The target was a PTS EIIB type-3 domain-containing protein.

Target sequence: MAKMDIVLCCAGGFSTTMLMDRIKQTIHESKALNDDDFTLKAIAADFLDQEVDHMDALIMGPQVAHKLESIKPLIEPRHIPYVIVDQDTYGKMDGATVLKQLLIAKRKADMAREAAGE

Starting minibinder: DFEEFLKLADGKGKRGAKRLMKKLIISFAIALIDGEGFDELAEELEEIIPVIERAGFDVSKLKELLEEYKSGKISAEEFSVEAIKEMKKLLN

A model of the two together, with the target as the first chain:
Amino acid sequence: MAKMDIVLCCAGGFSTTMLMDRIKQTIHESKALNDDDFTLKAIAADFLDQEVDHMDALIMGPQVAHKLESIKPLIEPRHIPYVIVDQDTYGKMDGATVLKQLLIAKRKADMAREAAGE
Amino acid sequence: DFEEFLKLADGKGKRGAKRLMKKLIISFAIALIDGEGFDELAEELEEIIPVIERAGFDVSKLKELLEEYKSGKISAEEFSVEAIKEMKKLLN
Repeated sequence: MAKMDIVLCCAGGFSTTMLMDRIKQTIHESKALNDDDFTLKAIAADFLDQEVDHMDALIMGPQVAHKLESIKPLIEPRHIPYVIVDQDTYGKMDGATVLKQLLIAKRKADMAREAAGE
Repeated sequence: DFEEFLKLADGKGKRGAKRLMKKLIISFAIALIDGEGFDELAEELEEIIPVIERAGFDVSKLKELLEEYKSGKISAEEFSVEAIKEMKKLLN
């Protein structure tokens, strides 16, 4: 797998750091995924326009889900896969579910690019 | 939808073969997280092997892994990890 630079837009503070750590832990414990193939960083949604040319995937926490319509014009033309983390998954800090959802979104985006000849 | 993806990639040389392998790597990773879906992935791998081979890739290791999985010589987890490793090598 080529390197995947993941941006998280969440509530911020310790809960964002904890979710990010849980996703990293899922990758680390995986036998198939290498830690070196992923980077994760959290940014405020207001700064997303400065990151879109340097990111491969987006994770949005439930507290910022209402900003999706303003974010779509940045990410959809770039075919950036994204996940909106539901409240239960976020409250549990369920890194495995988030990573699985992101990989499903990436596979779907890659298939759409192939169908479009890109 | 896999059959459509396969048809779109076939005949596009190494670029099409690499896209098929990238898709399958992600699918194997998902299956390892879920703990299921390995037989379906083995079928998908078997279907892309002729396309990858026509594109000029050496598929001998992938064929070996597939045979070992089908015969029960390796577990679904071992098969998936080794298939991902080999496809990453071919993509290099």

Nothing was measured in a lab: the structures and the effect of each edit were all computed predictions.

The first mutant carried D1S, at the binder's N-terminus, where D1 only grazed target M111. With this edit, the modelled complex seemed just as tightly bound, and the starting design remained the parent. S1 made no lasting contact with the target, which suggested that the aspartate had contributed little.

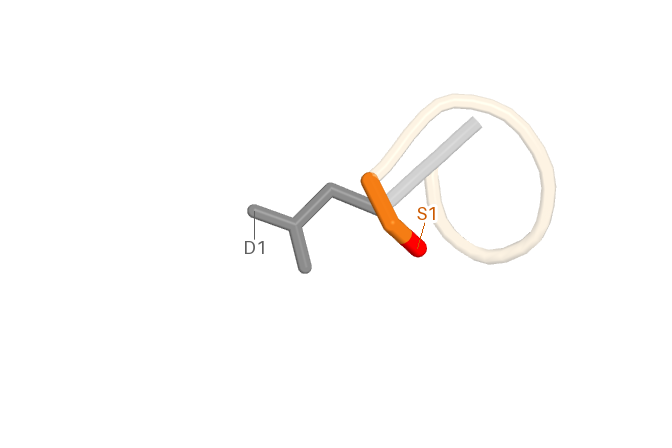
D1S, with the old binder laid onto the new pose, the old side chain gray and the new one orange; target residues, blue in close-ups, are too distant to be drawn. These views use one predicted model apiece and draw its polar contacts as dashes; a bond that most other predictions lack is treated as absent in the text.

K23R+E47Q changed K23 in binder helix 2, which lay against target R107, and E47 in helix 3, which had no lasting target contact. This mutant was expected to far surpass the parent in binding, and it became the new parent. R23 still lay against R107 despite their like charges, and Q47 stayed off the interface. Elsewhere, binder E4 and L8 gained packing with target M111, and binder K12 formed a salt bridge to target E114. Arginines can stack their flat guanidinium groups, which may have helped seat the binder, but neither edit was tried alone.

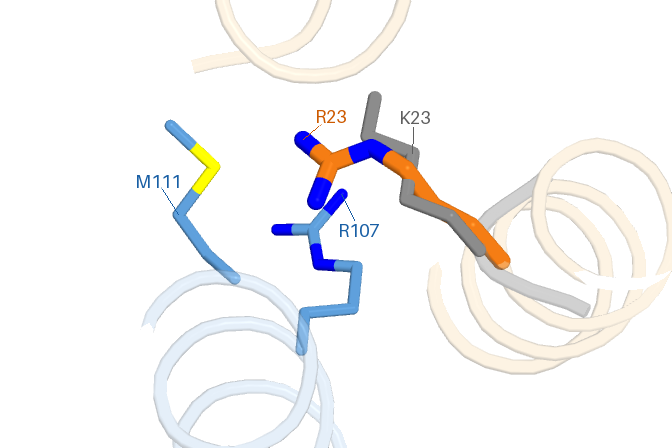
K23R, with target R107 and M111.

K22E reversed the charge of a helix 2 residue that had no stable partner on the target. Predicted binding improved over the parent, and the edit was carried forward. E22 found no partner either, and binder R19 lost its packing against target E114, so the contacts did not explain the gain.

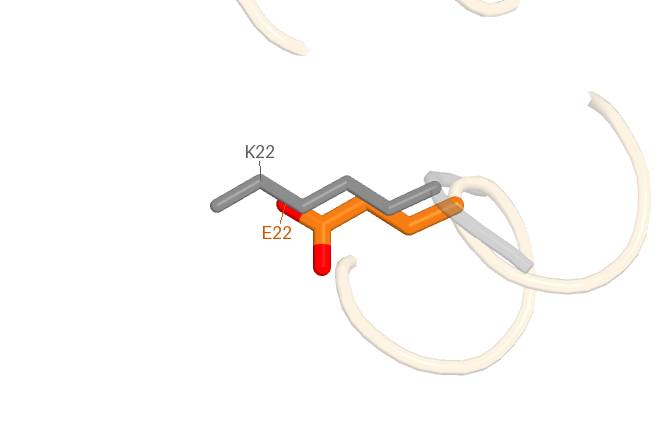
K22E, with no target residue near enough to be drawn.

I33R replaced a helix 2 isoleucine that rested on target L99 and K100. Placed in the parent, it shifted computed binding very unfavorably and was dropped. The mutant could not be positioned on the target with confidence. A long, charged side chain probably suited neither the nonpolar L99 nor the positive K100.

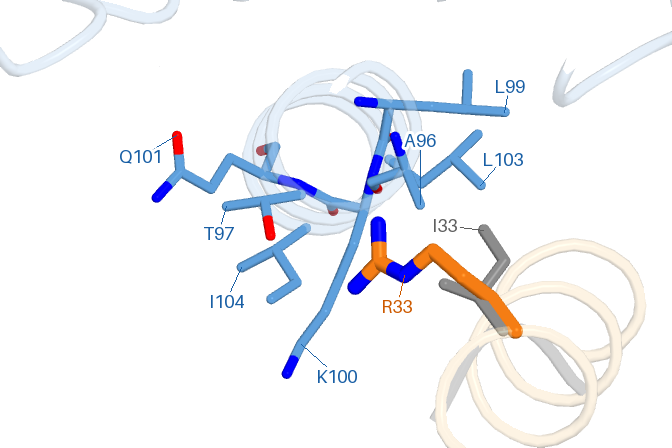
I33R laid onto the parent's pose, with target residues including L99, K100, L103 and I104.

D1Y+F5Y put tyrosines at the N-terminus, which grazed target M111, and in helix 1, where F5 packed against target M111 and E114. With both edits, the modelled complex seemed much more loosely bound, and the parent was kept. Y1 had no lasting contact, and Y5 held M111 but not E114. Binder R19 regained packing with E114, while binder A29 came away from target L33. The added hydroxyl may have unsettled the ring at position 5, though the pairing left the cause open.

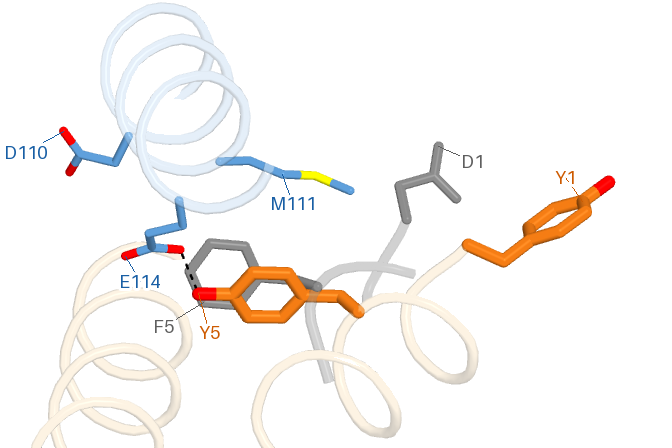
D1Y+F5Y, with target D110, M111 and E114.

R19A removed a helix 2 arginine that formed a salt bridge with target E114. The mutant was expected to roughly equal the parent in binding and was not adopted. A19 only brushed E114. The bridge appeared dispensable, perhaps because binder K12 also paired with that glutamate.

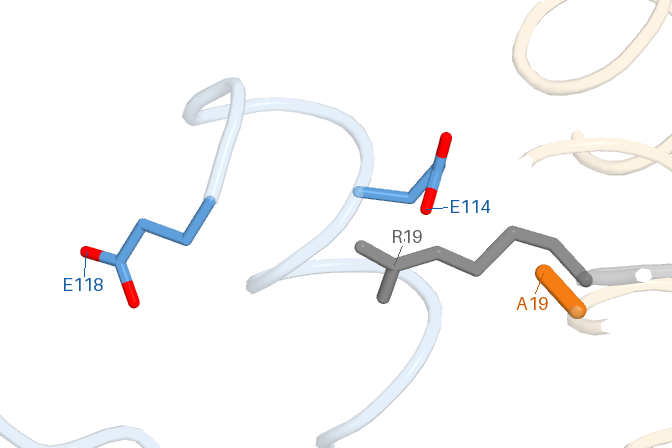
R19A, with target E114 and E118.

I84L moved the branch point of a helix 5 side chain that sat against target A32. Predicted binding held steady, and the parent stayed. L84 also sat against A32, so the two isomers apparently served this small nonpolar contact equally well.

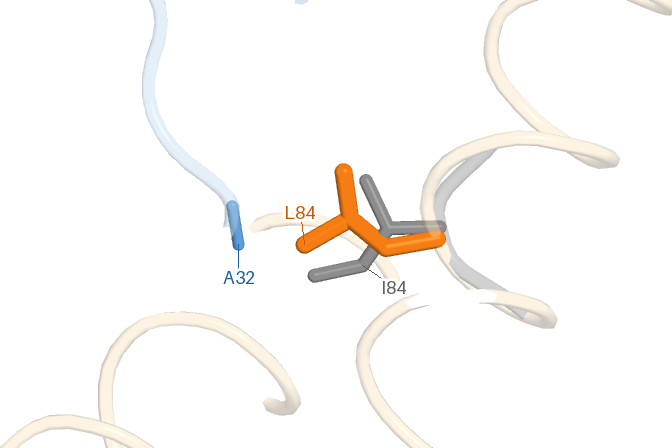
I84L, with target A32.

I30K+V81S altered I30 in helix 2, which packed against target L103, I104 and R107, and V81 in helix 5, which touched target K31. Together they moved computed binding sharply downward and were discarded. No reliable pose emerged. Forcing a lysine against nonpolar residues beside a positive arginine was a plausible cause, but its cost could not be separated from that of V81S.

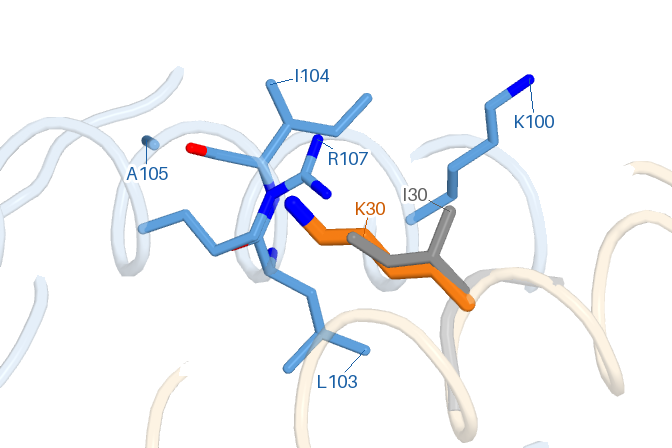
I30K laid onto the parent's pose, with target residues including L103, I104 and R107.

R23D+I26D introduced aspartates into helix 2, where R23 lay along target R107 and I26 contacted target L103, K106 and R107. With this pair, the complex was predicted to be far more loosely bound, and neither edit was kept. The binder's placement was uncertain. Although acids might seem to complement K106 and R107, short aspartates probably could not replace the packing against L103 and the long stems of those basic residues.

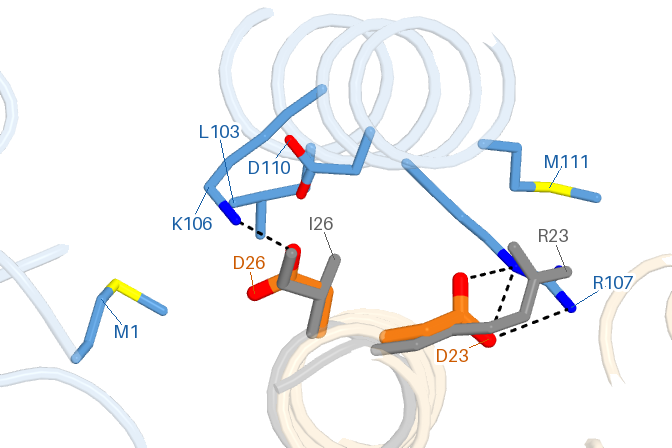
R23D+I26D, with target residues including L103, K106 and R107.

L8I reshaped a helix 1 residue that touched target M111, E114 and A115. The mutant was expected to bind about as well as the parent, which was retained. I8 kept E114 and A115 but lost M111, and binder R19 picked up packing with E114. A nonpolar side chain of the same size seemed sufficient here.

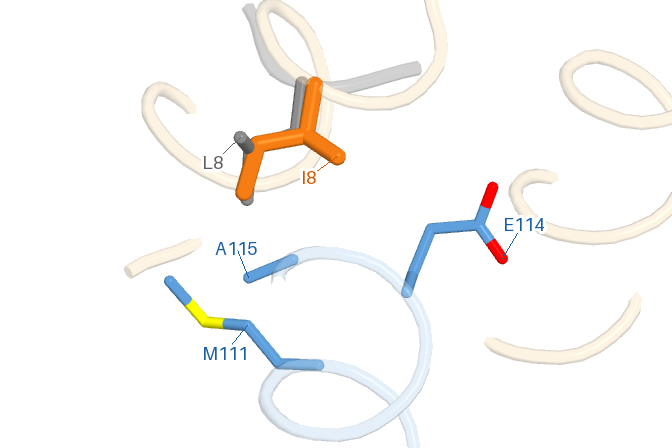
L8I, with target M111, E114 and A115.

R19H+I33H changed both ends of helix 2, where R19 bridged to target E114 and I33 rested on target L99 and K100. Predicted binding deteriorated greatly, and the pair was rejected. The binder adopted a different pose: H19 packed against target D110 and M111 and hydrogen-bonded to E114, while H33 met target T26 and E29, hydrogen-bonding to the latter. The earlier R19A and I33R results made the loss of I33 the likelier cause, though neither histidine was tested alone.

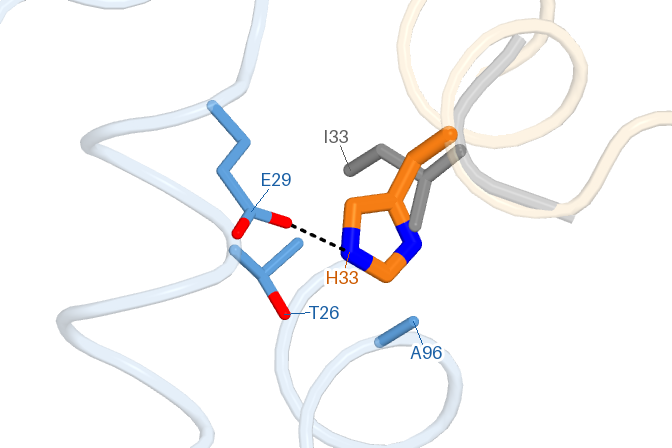
I33H, with the old binder laid onto the new pose and target T26, E29 and A96 drawn.

E44Q neutralized a helix 3 glutamate with no persistent target contact. In the parent, it left computed binding about where it was and was not carried forward. Q44 was likewise unengaged, which probably accounted for the lack of effect.

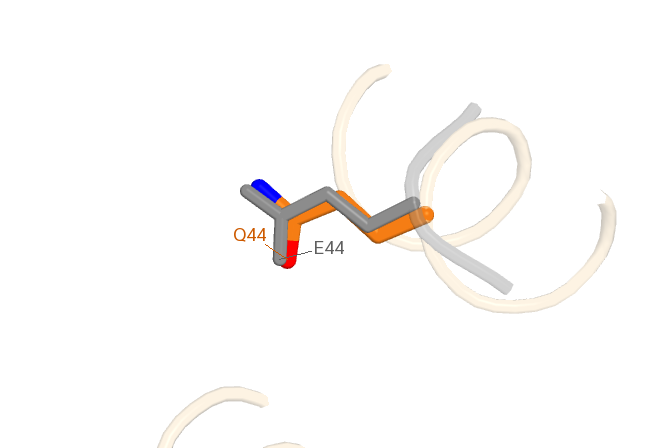
E44Q, with no target residue near enough to be drawn.

R19L+D34N replaced two salt-bridging residues of helix 2: R19 paired with target E114, and D34 both paired with and packed against target K100. With these edits, the modelled complex seemed more loosely bound, so the parent stood. L19 packed against E114, and N34 made only a hydrogen bond to K100. Since R19A had been tolerated, the lost charge pair with K100 was the more likely explanation, although a cost from the leucine could not be excluded.

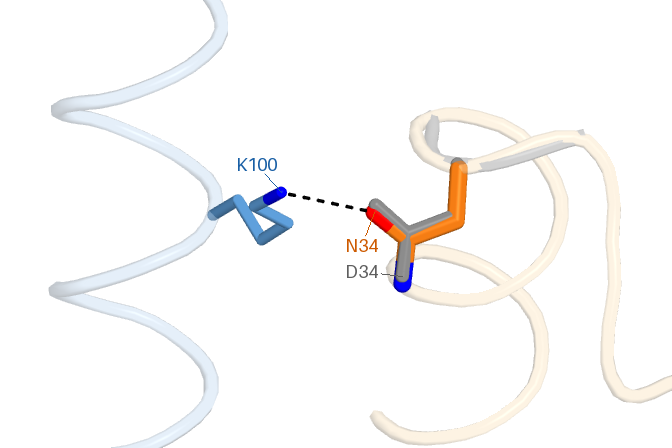
D34N, with target K100.

I30G stripped away the helix 2 side chain that lay against target L103, I104 and R107. The mutant was expected to fall far short of the parent in binding and was set aside. It gave no trustworthy pose. Glycine offers no side chain for packing and tends to destabilize helices, and either could have mattered. Like the I30K-containing mutant, it was consistent with a need for nonpolar bulk here.

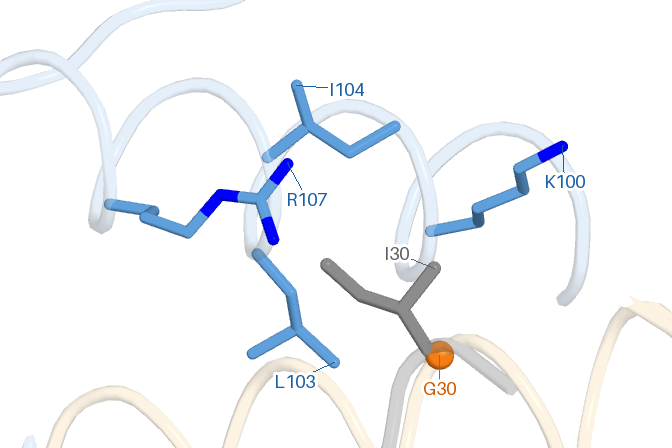
I30G, with target K100, L103, I104 and R107.

F5R exchanged the helix 1 ring that contacted target M111 and E114 for a flexible cation. Predicted binding dropped steeply, and the edit was not kept. R5 packed only against M111. Binder R23 gained a salt bridge to E114, but binder K12 lost its own, and binder E4 and L8 parted from target M111 and A115, respectively. As with tyrosine, a more polar side chain failed to keep the packing with E114, suggesting that phenylalanine helped hold helix 1 in place.

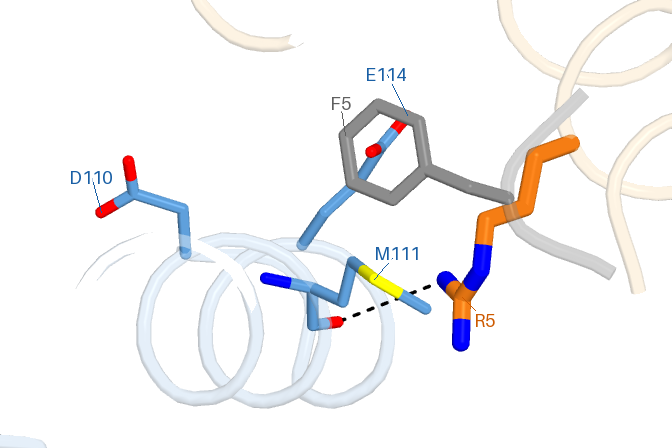
F5R, with target D110, M111 and E114.

I84V shortened the helix 5 residue that sat against target A32. Placed in the parent, it shifted computed binding favorably, and this mutant became the parent. V84 still touched A32, binder F5 gained packing with target D110, and binder K88 lost its salt bridge to target D37. Given that the same-sized leucine had made no difference, the smaller valine may have let the binder settle more comfortably.

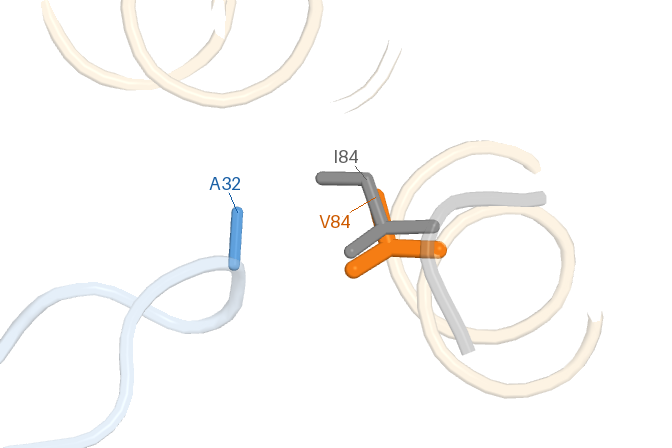
I84V, with target A32.

S27A+V81L changed S27 in helix 2, which hydrogen-bonded to target R107, and V81 in helix 5, which leaned on target K31. With the pair, the modelled complex seemed far less tightly bound, and the parent was retained. A27 scarcely reached R107, and L81 still met K31, but binder E77 lost its packing there. Binder L8 gained contact with target M111, and binder R23 hydrogen-bonded to the R107 backbone. The missing serine hydroxyl, crowding near K31, or both could have been responsible.

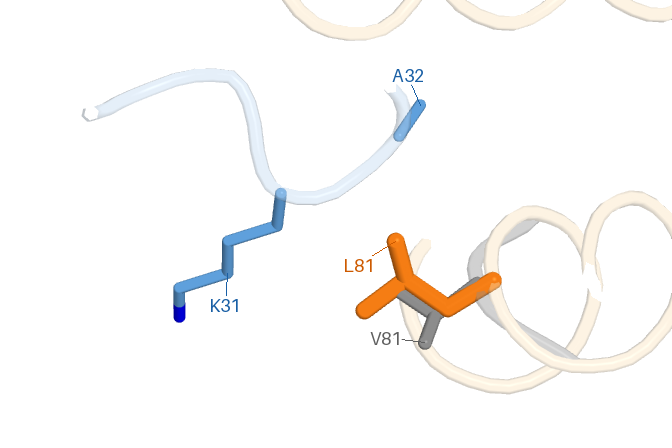
V81L, with target K31 and A32.

I25V trimmed a helix 2 residue in glancing contact with target M1 and A32. The mutant was expected to match the parent in binding and was not adopted. V25 only skimmed A32, as might be expected of a tolerant position at the rim of the interface.

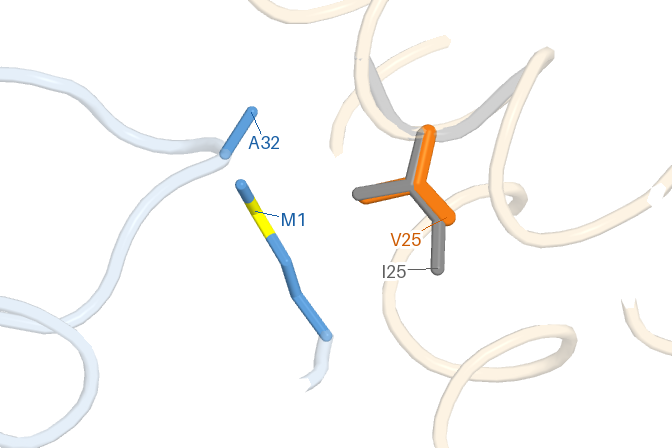
I25V, with target M1 and A32.

The best design overall carried K22E+K23R+E47Q+I84V. It was predicted to bind far better than the starting design, and its interface was modelled with confidence.

Final sequence: DFEEFLKLADGKGKRGAKRLMERLIISFAIALIDGEGFDELAEELEQIIPVIERAGFDVSKLKELLEEYKSGKISAEEFSVEAVKEMKKLLN

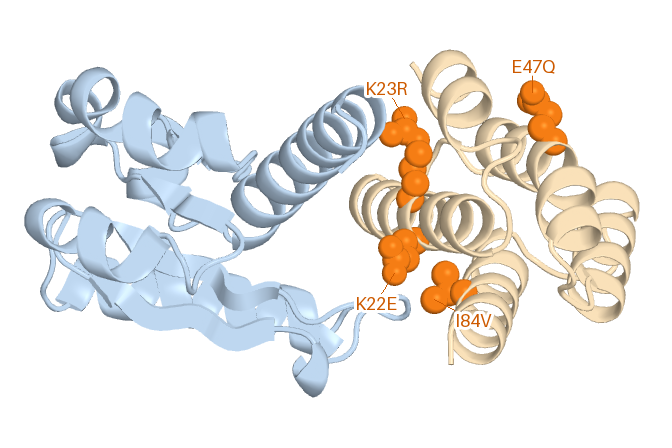
The whole final complex, with the target pale blue, the binder pale orange and the side chains that differ from the start as orange spheres.

Taken together, the predictions favored a nonpolar ridge on binder helix 2, made of I26, I30 and I33, laid along the target helix from L99 to R107. Every mutant that put a charged residue, histidine or glycine into this ridge fared far worse. Beside it, they favored keeping binder S27 as a hydrogen-bond partner for target R107 and binder D34 as an acid for target K100, with an arginine at binder position 23, although each of those preferences rested on paired edits.

On helix 1, the predictions favored phenylalanine at position 5 against target D110, M111 and E114, with either leucine or isoleucine at position 8. Arginine at position 5 was one to avoid, and possibly tyrosine too. On helix 5, they favored small nonpolar side chains facing target K31 and A32: valine did best of the residues tried at position 84, and both paired mutants that replaced V81 fared far worse. Binder positions 1, 19, 25 and 44 tolerated the single edits tried, while glutamate was preferred to lysine at position 22 despite having no lasting contact with the target.